# Side-chain requirements for a minibinder against a DprA winged helix domain

The site on this DprA winged helix domain-containing protein, from the Terrabacteria group, poses a problem of mixed chemistry. Aliphatic side chains, prolines and tyrosines lie alongside acidic and hydroxyl groups, so a binder must cover nonpolar surface while compensating any polar group it takes out of water. All structures and binding outcomes here are computed predictions, with no experimental measurements behind them.

Target sequence: MLLPNKLFSYSETALSKIPYVLEVLDEPLSPSEILHSIGGVLGGPLELIYALDILYALGEIRLIENEGRITRCSKK

Starting binder sequence: SELDEKIDERYKELLEELKKRISPENEEMLDEMVKLSKDFFKAVAEKMKEKAKEEGEGEISKEELEEIIEKKLDVMLKLNAKAFLLLLN

Predicted structure:
């Protein structure tokens, strides 16, 4: 997959930070709460967005509708 | 493809809807977020199609696969809408 330089740059940063995102999700958090907790590690909102997109695609997180909070998926 | 055009349309609608709710100074960042997530989802959809072909065509039909992808798109758009608004406001 050949991506624009911006997407490629964000993928490199976001991938290294995914474990940190998963670690803070020991309880459901909003995107803002996640960024507040680990924003210094993630680098910014675009990196968080990409990390969340990846985690959803991998089946690791889900959105709790109507609350705007993200939680880890239990293995089923 | 028809699925790609649908993905384009859904993200365009999201962008237009969210522009009404954010400050004009954040419109460029919103554009970047939308493009990032749209391009990523298209790549996911293509990977799902490739994997379905490799694992055996008898497991699900093309129509069933596309329905699954569209359901994932619906959820991804909800995630994106919440995240974009909360991070830009």
């Amino acid at each position: 997959m050949l991506l624009p330089n911006k997407l490629f740059s964000y993928s490199e940063t976001a991938l290294s930070k995914i474990p940190y995102v998963l670690e803070v999700l020991d309880e459901p958090l909003s995107p803002s709460e996640i960024l507040h907790s680990i924003g210094g590690v993630l680098g910014g909102p675009l990196e968080l967005i990409y990390a969340l997109d990846i985690l959803y695609a991998l089946g690791e997180i889900r959105l709790i509708e109507n609350e705007g909070r993200i939680t880890r998926c239990s293995k089923k | 493809s028809e699925l790609d055009e649908k993905i384009d349309e859904r993200y365009k609608e999201l962008l237009e809807e969210l522009k009404k709710r954010i400050s004009p100074e954040n419109e460029e960042m919103l554009d970047e977020m939308v493009k990032l997530s749209k391009d990523f989802f298209k790549a996911v959809a293509e990977k799902m199609k490739e994997k379905a072909k490799e694992e055996g065509e008898g497991e699900i039909s093309k129509e069933e696969l596309e329905e699954i992808i569209e359901k994932k798109l619906d959820v991804m758009l909800k995630l994106n809408a919440k995240a974009f608004l909360l991070l830009l406001n």

The 89-residue binder meets the target with its second and third helices. Each mutant is built on the best design so far and compared with it.

## 1. F40I

F40I seems to leave predicted affinity intact. In binder helix 2, F40 lies against target Y50, D53, I54 and A57, whereas isoleucine reaches only Y50 and D53. Binder L87 also loses target P45, but binder L36 gains target I49 and binder V44 gains target A57. These neighbours may compensate for the smaller side chain. The starting design is retained.

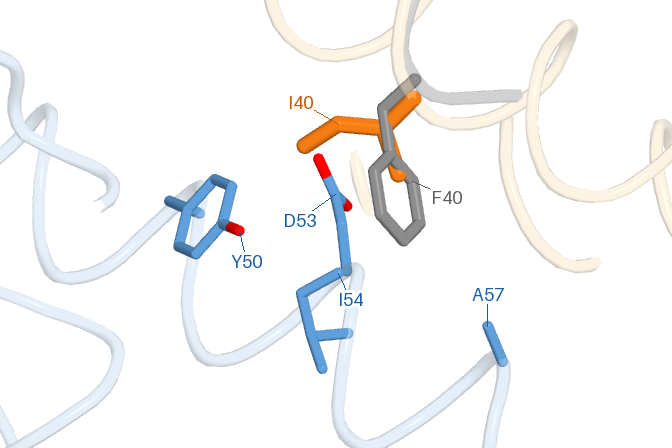
F40I, with the old side chain in gray, the new one in orange and target Y50, D53, I54 and A57 in blue. Only one of the repeated predictions is pictured each time, with dashes for its possible hydrogen bonds; the text goes by what most predictions agree on, which may be fewer bonds.

## 2. E32H/M76Q/L79E/L86I

E32H/M76Q/L79E/L86I leaves the design a weaker predicted binder. Beforehand, E32 in helix 2 forms a salt bridge with target K6. In helix 3, M76 covers target D53 and Y56, L79 meets target Y56, L63 and I70, and L86 rests on target P31. The mutant cannot be placed reliably, so its contacts are unknown. A carboxylate in the nonpolar surroundings of position 79 is a plausible liability, although no substitution is isolated. None is kept.

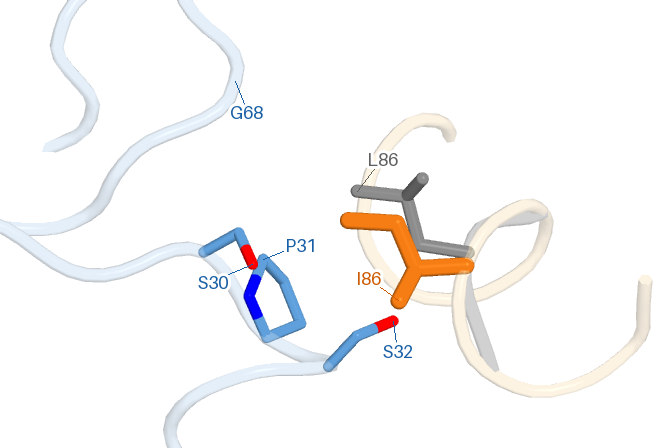
L86I near target S30, P31, S32 and G68, with the mutant overlaid on the earlier pose.

## 3. F40W

F40W is likely a setback for modelled binding. Phenylalanine fits against target Y50, D53, I54 and A57, but the tryptophan mutant has no dependable binding geometry. Since the smaller isoleucine is tolerated, the indole may exceed the room beside this target helix. F40 stays.

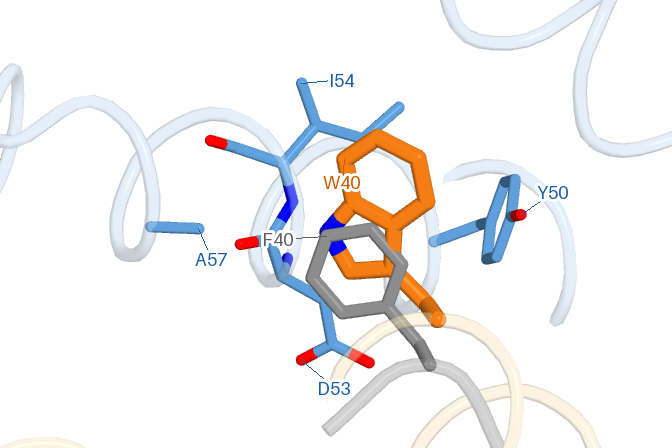
F40W beside target Y50, D53, I54 and A57.

## 4. F84Y

F84Y seems to diminish predicted affinity. F84, in binder helix 3, contacts target I49; with tyrosine, the arrangement of the complex is uncertain. The added hydroxyl might lose water without finding a hydrogen-bond partner, though no reliable new contacts confirm this. Phenylalanine is retained.

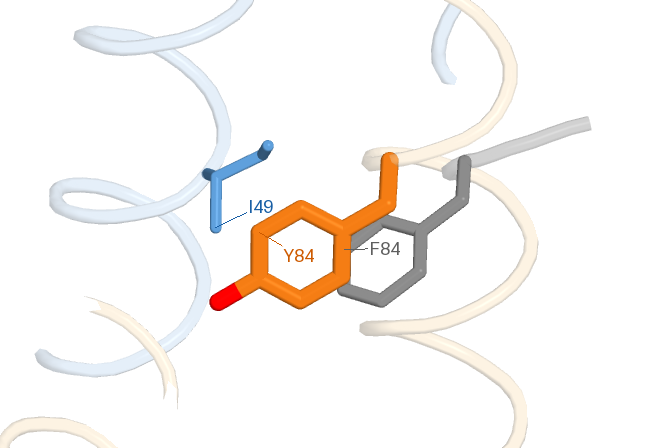
F84Y next to target I49.

## 5. A43G/K72M/K82I/L88V

A43G/K72M/K82I/L88V leaves the design a far stronger predicted binder. In helix 3, M72 packs against target Y56, which lysine only grazed, and I82 adds target L63 to the existing G68 contact. V88, in the terminal loop, reaches target P45, and G43 in helix 2 brushes target P4; neither position had a lasting contact before.

Elsewhere, binder K78, L79 and A83 gain packing against target E65, L52 and I49, respectively, while binder M33 and F40 lose target P45 and Y50. Replacing lysines with nonpolar side chains plausibly improves coverage of the hydrophobic surface, but the gain belongs to the set. This mutant becomes the best design so far.

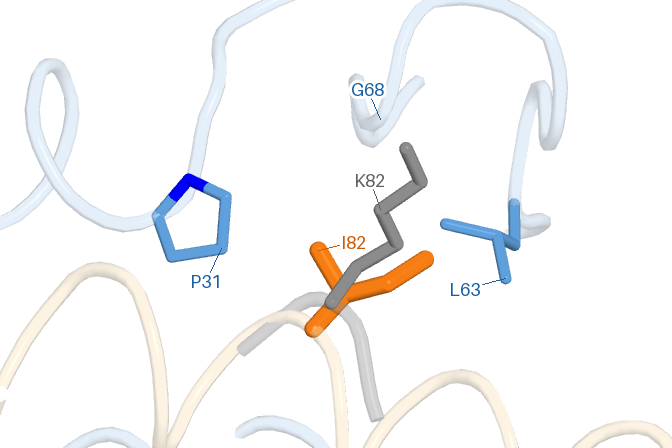
K82I with target P31, L63 and G68.

## 6. G43R

G43R is likely a major setback for computed binding. Glycine sits at the edge of contact with target P4, and the arginine mutant yields no trustworthy pose. A long, charged side chain may crowd the target's N-terminal loop where it approaches binder helix 2. G43 is kept.

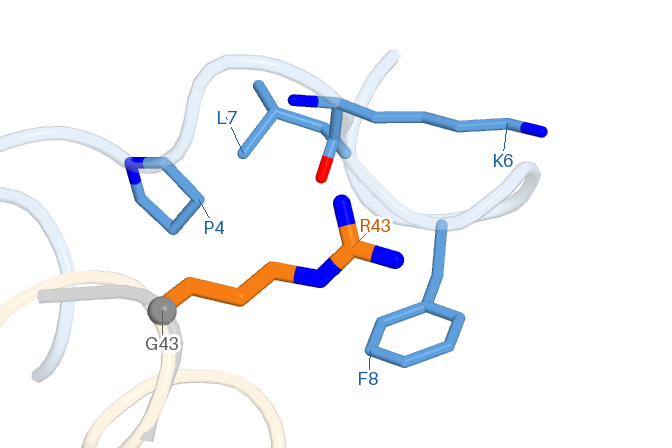
G43R near target P4, K6, L7 and F8, with the mutant superimposed on the earlier pose.

## 7. M29I

M29I seems to diminish predicted affinity sharply. M29, in helix 2, lies against target L46, and the mutant cannot be positioned with confidence. Both residues are nonpolar, which suggests that shape matters: methionine is slender and flexible, whereas isoleucine branches next to the backbone. The original contact alone does not explain so large a loss. Methionine stays.

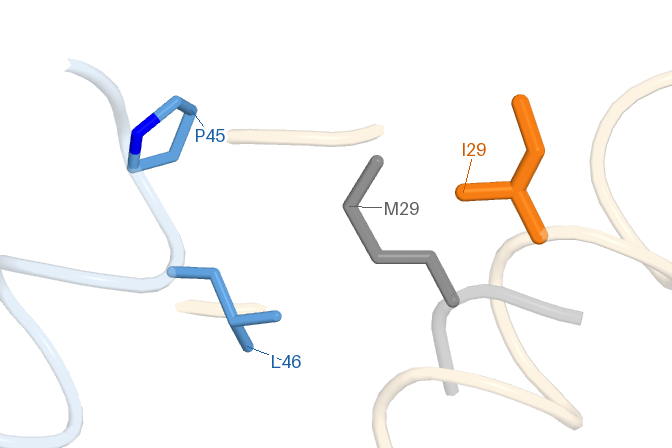
M29I beside target P45 and L46.

## 8. L86D

L86D makes the design a stronger predicted binder. Near the end of helix 3, leucine rests on target P31 and hydrogen-bonds through its backbone to target S32. Aspartate preserves both interactions, packs against S32 and adds hydrogen bonds to that serine's backbone and side chain.

Target S32 lies at the start of a helix, where backbone amides often lack partners. A short carboxylate suits such a site, which probably accounts for the gain. L86D is carried forward.

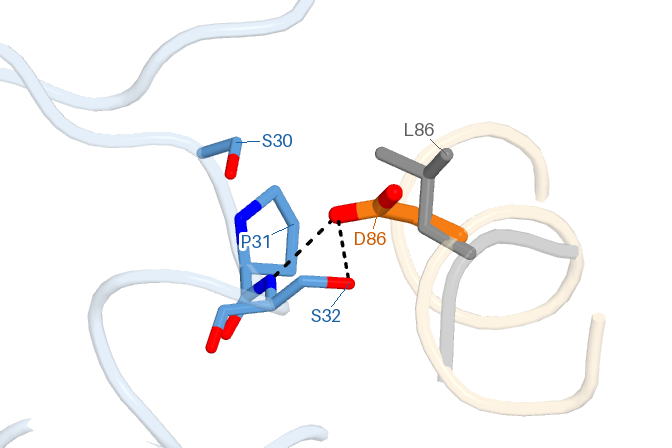
L86D with target S30, P31 and S32.

## 9. E50D

E50D is likely a wash for predicted binding. Neither side chain at this helix 2 position holds a persistent contact with the target, and the charge is conserved, so the interface presumably changes little. Binder E50 is retained.

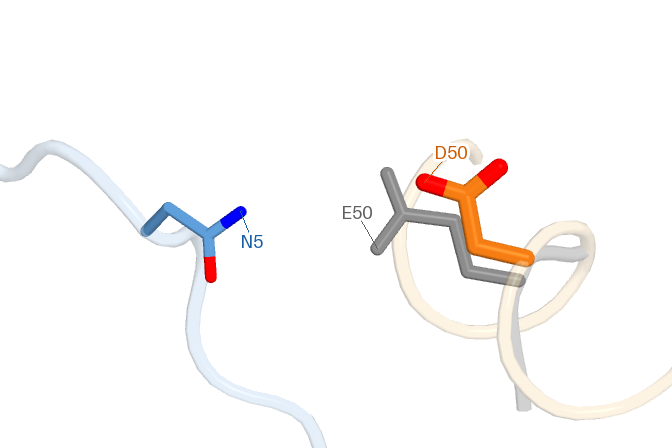
E50D shown with target N5.

## 10. D39M/M72F/L79F/A83W

D39M/M72F/L79F/A83W seems to reduce modelled affinity greatly. Position 39 in helix 2 stays out of steady contact. In helix 3, F72 adds target A57 to Y56, and F79 keeps target L63 but trades L52 and I70 for Y56. W83 extends beyond alanine's partners, target P31 and I49, to L52, D53, I61 and I70.

Meanwhile, binder F40 loses target L3 and P4, and binder K47 loses target L2. Extra bulk on helix 3 may prevent helix 2 from seating against this loop, so wider local contact need not mean a better fit. The set is not adopted.

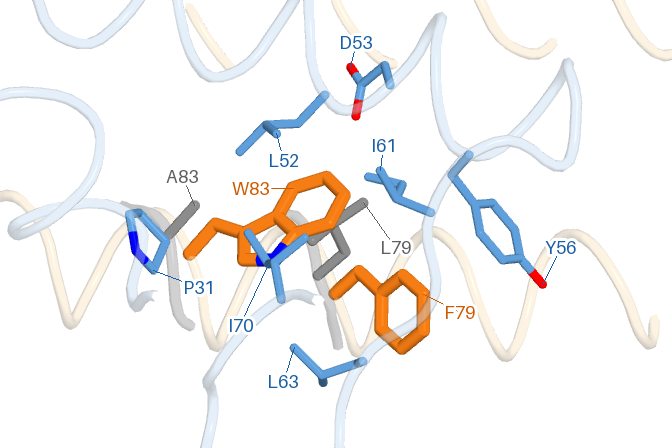
A83W and L79F among target P31, L52, D53, Y56, I61, L63 and I70.

## 11. M29Q/I82G/F84V/L87M

M29Q/I82G/F84V/L87M yields a weaker predicted binder. Q29 gives up target L46, G82 loses target L63 and G68, and V84 only skims target I49. L87 in helix 3 had nestled among target P31, L35, P45, L48 and I49, of which methionine retains just P45.

The binder shifts, and its S37 loses a hydrogen bond to target D53. New packing elsewhere, including binder M48 on target A57, apparently cannot offset the thinner hydrophobic coverage. The individual effects are unresolved, and the best design so far stands.

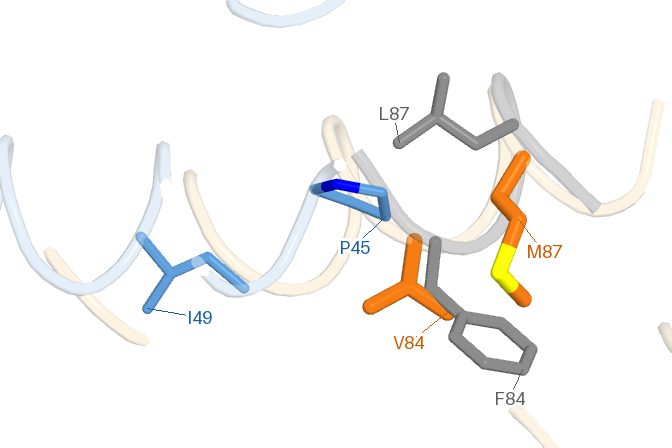
L87M and F84V near target P45 and I49, with the old binder overlaid on the new pose.

## 12. I82Y

I82Y is expected to be a wash for affinity. Isoleucine touches target L63 and G68 on the strands. Tyrosine loses L63 but stays against G68 and hydrogen-bonds to its backbone. The polar interaction may roughly repay the lost packing. I82 remains.

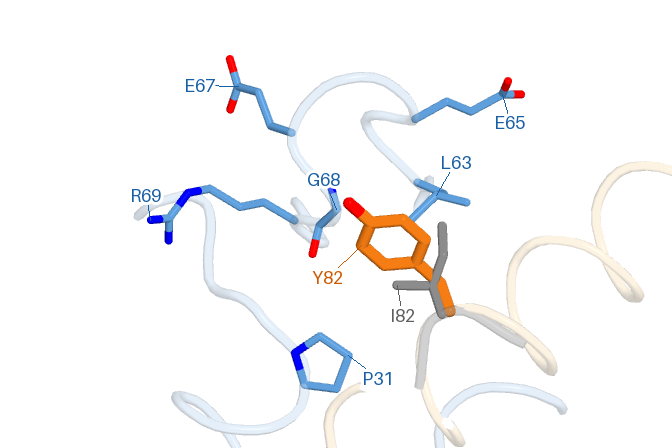
I82Y with target P31, L63, E65, E67, G68 and R69.

## 13. L87F

L87F seems to preserve computed affinity. Phenylalanine retains leucine's contacts with target P31, L35, P45, L48 and I49 and adds S32. Binder E32 gains a salt bridge to target K6, while binder F40 and K47 lose packing on the target's N-terminal loop. The pocket apparently accepts either large hydrophobic residue, with no net advantage from the ring. Leucine is kept.

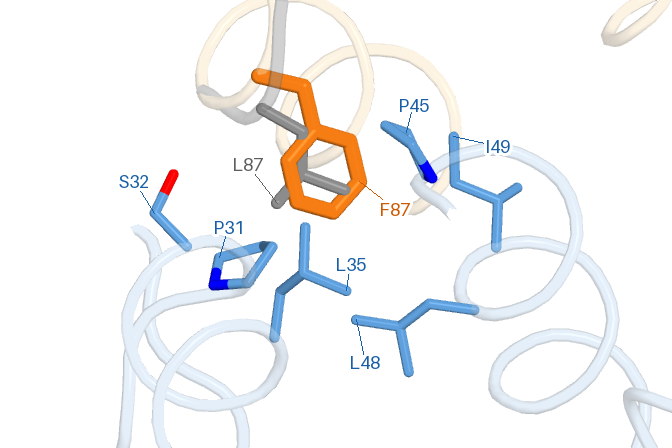
L87F among target P31, S32, L35, P45, L48 and I49.

## 14. V75L/M76Y/L79V/F84M

V75L/M76Y/L79V/F84M leaves the design a much weaker predicted binder. Along helix 3, L75 and M84 keep their predecessors' partners, target Y56 and I49. Y76 still covers target D53 and Y56, reaches A57, and hydrogen-bonds to the backbone of D53 and A57. The shorter V79 meets target Y56 and L63 but no longer L52 or I70.

As in mutant 10, binder F40 and K47 lose packing on the target's N-terminal loop. The neutral L87F loses it too, so that change alone is an insufficient explanation. Poorer filling at 79 or crowding at 76 may contribute. None of these substitutions is retained.

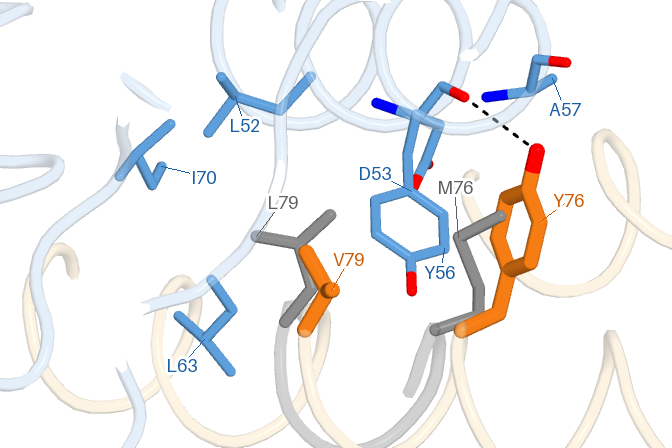
L79V and M76Y with target L52, D53, Y56, A57, L63 and I70.

## 15. K47R

K47R is likely neutral for predicted binding. In helix 2, lysine lies against target L2 and hydrogen-bonds to N5, whereas arginine contacts target L3 instead. This loop appears to accommodate either long, basic side chain without depending on that hydrogen bond. K47 stays.

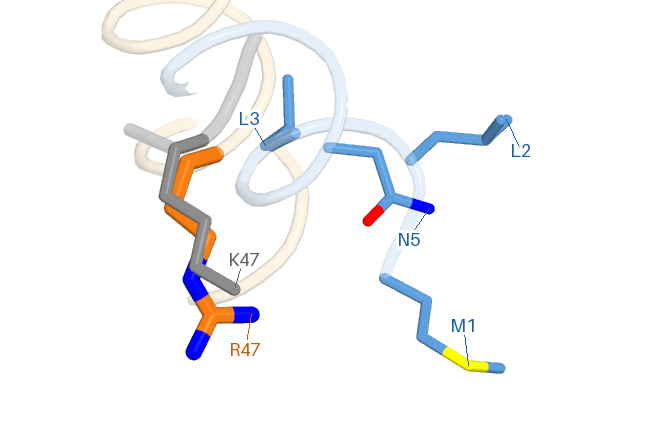
K47R beside target M1, L2, L3 and N5.

## 16. M29Q/M33R/L36V/L87E

M29Q/M33R/L36V/L87E seems to diminish predicted affinity severely. In helix 2, Q29 loses target L46, and R33 merely grazes target P45 and L46, where methionine packed against L46 and I49. V36 keeps target Y50 and adds L46. E87 retains only target P45 from leucine's pocket.

The binder moves, again breaking the hydrogen bond from its S37 to target D53. Charged groups are costly to bury against aliphatic surface, which plausibly contributes, although the effects cannot be separated. The set is discarded.

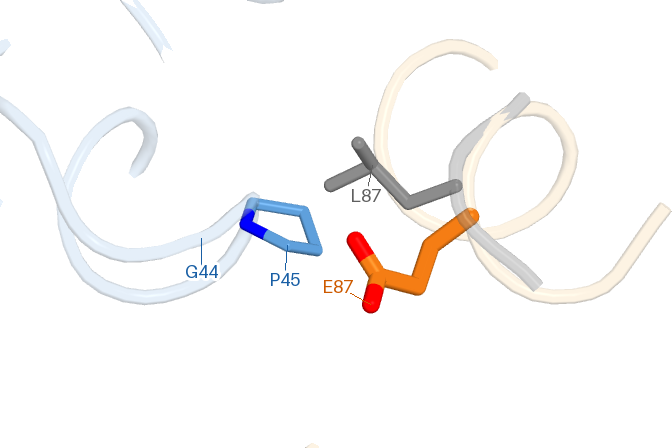
L87E near target G44 and P45, with the old binder superimposed on the new pose.

## 17. K12E/L36I/K47R/M72K

K12E/L36I/K47R/M72K leaves the design about as good a predicted binder. Position 12 in helix 1 has no stable target contact either way. I36 keeps target Y50 and adds Y10. R47 exchanges lysine's contacts with target L2 and N5 for a glancing one with M1, and K72 only brushes target Y56, against which methionine packed.

Restoring lysine at 72 without an evident penalty suggests that M72 is not the sole source of the gain in mutant 5, although the accompanying substitutions could mask a loss. The best design so far is unchanged.

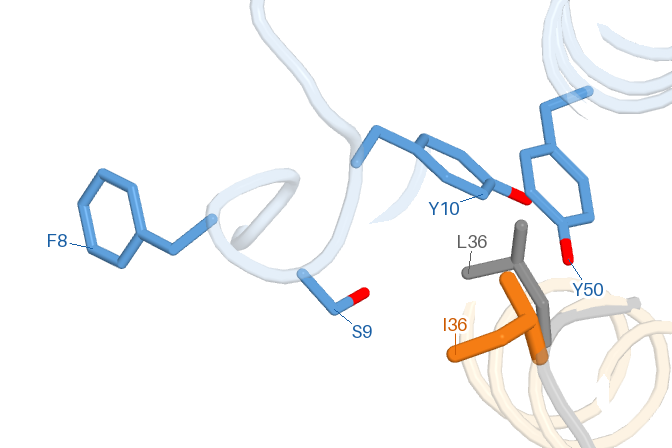
L36I with target F8, S9, Y10 and Y50.

## The best design and what the target favors

The best design overall is mutant 8, which carries A43G/K72M/K82I/L86D/L88V. It is predicted to bind far better than the start, and its interface is modelled with confidence.

Final binder sequence: SELDEKIDERYKELLEELKKRISPENEEMLDEMVKLSKDFFKGVAEKMKEKAKEEGEGEISKEELEEIIEKMLDVMLKLNAIAFLDLVN

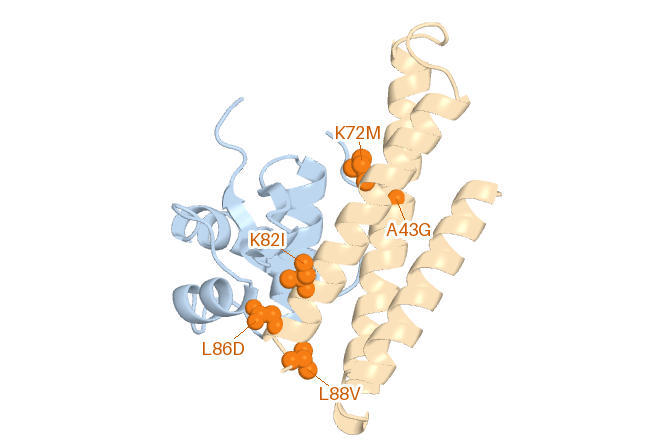
The whole final complex, with the target in pale blue, the binder in pale orange and side chains that differ from the start as orange spheres.

The predictions favor a closely fitted nonpolar face spanning two helices. On binder helix 2, M29 and M33 cover target L46, L36 meets target Y50, and F40 bridges the target's helix and N-terminal loop. Isoleucine also serves at 40. On helix 3, M72, V75 and M76 gather around target Y56, L79 reaches target L52, L63 and I70, and A83 and F84 cover target I49. Position 82 accepts isoleucine or tyrosine, and 87 accepts leucine or phenylalanine.

Polar groups are favored where they have defined partners. Binder S37 and N80 hydrogen-bond to target D53, and binder K78 pairs with target E65, although these positions are not varied. The clearest single gain comes from aspartate at 86, which engages the backbone and hydroxyl of target S32.

The predictions disfavor isoleucine at binder position 29, tryptophan at 40, arginine in place of the small residue at 43, and tyrosine at 84. Less directly, the combined mutants argue against charge at 33, 79 or 87, against large aromatics at 76, 79 and 83, and against trimming several hydrophobic contacts at once.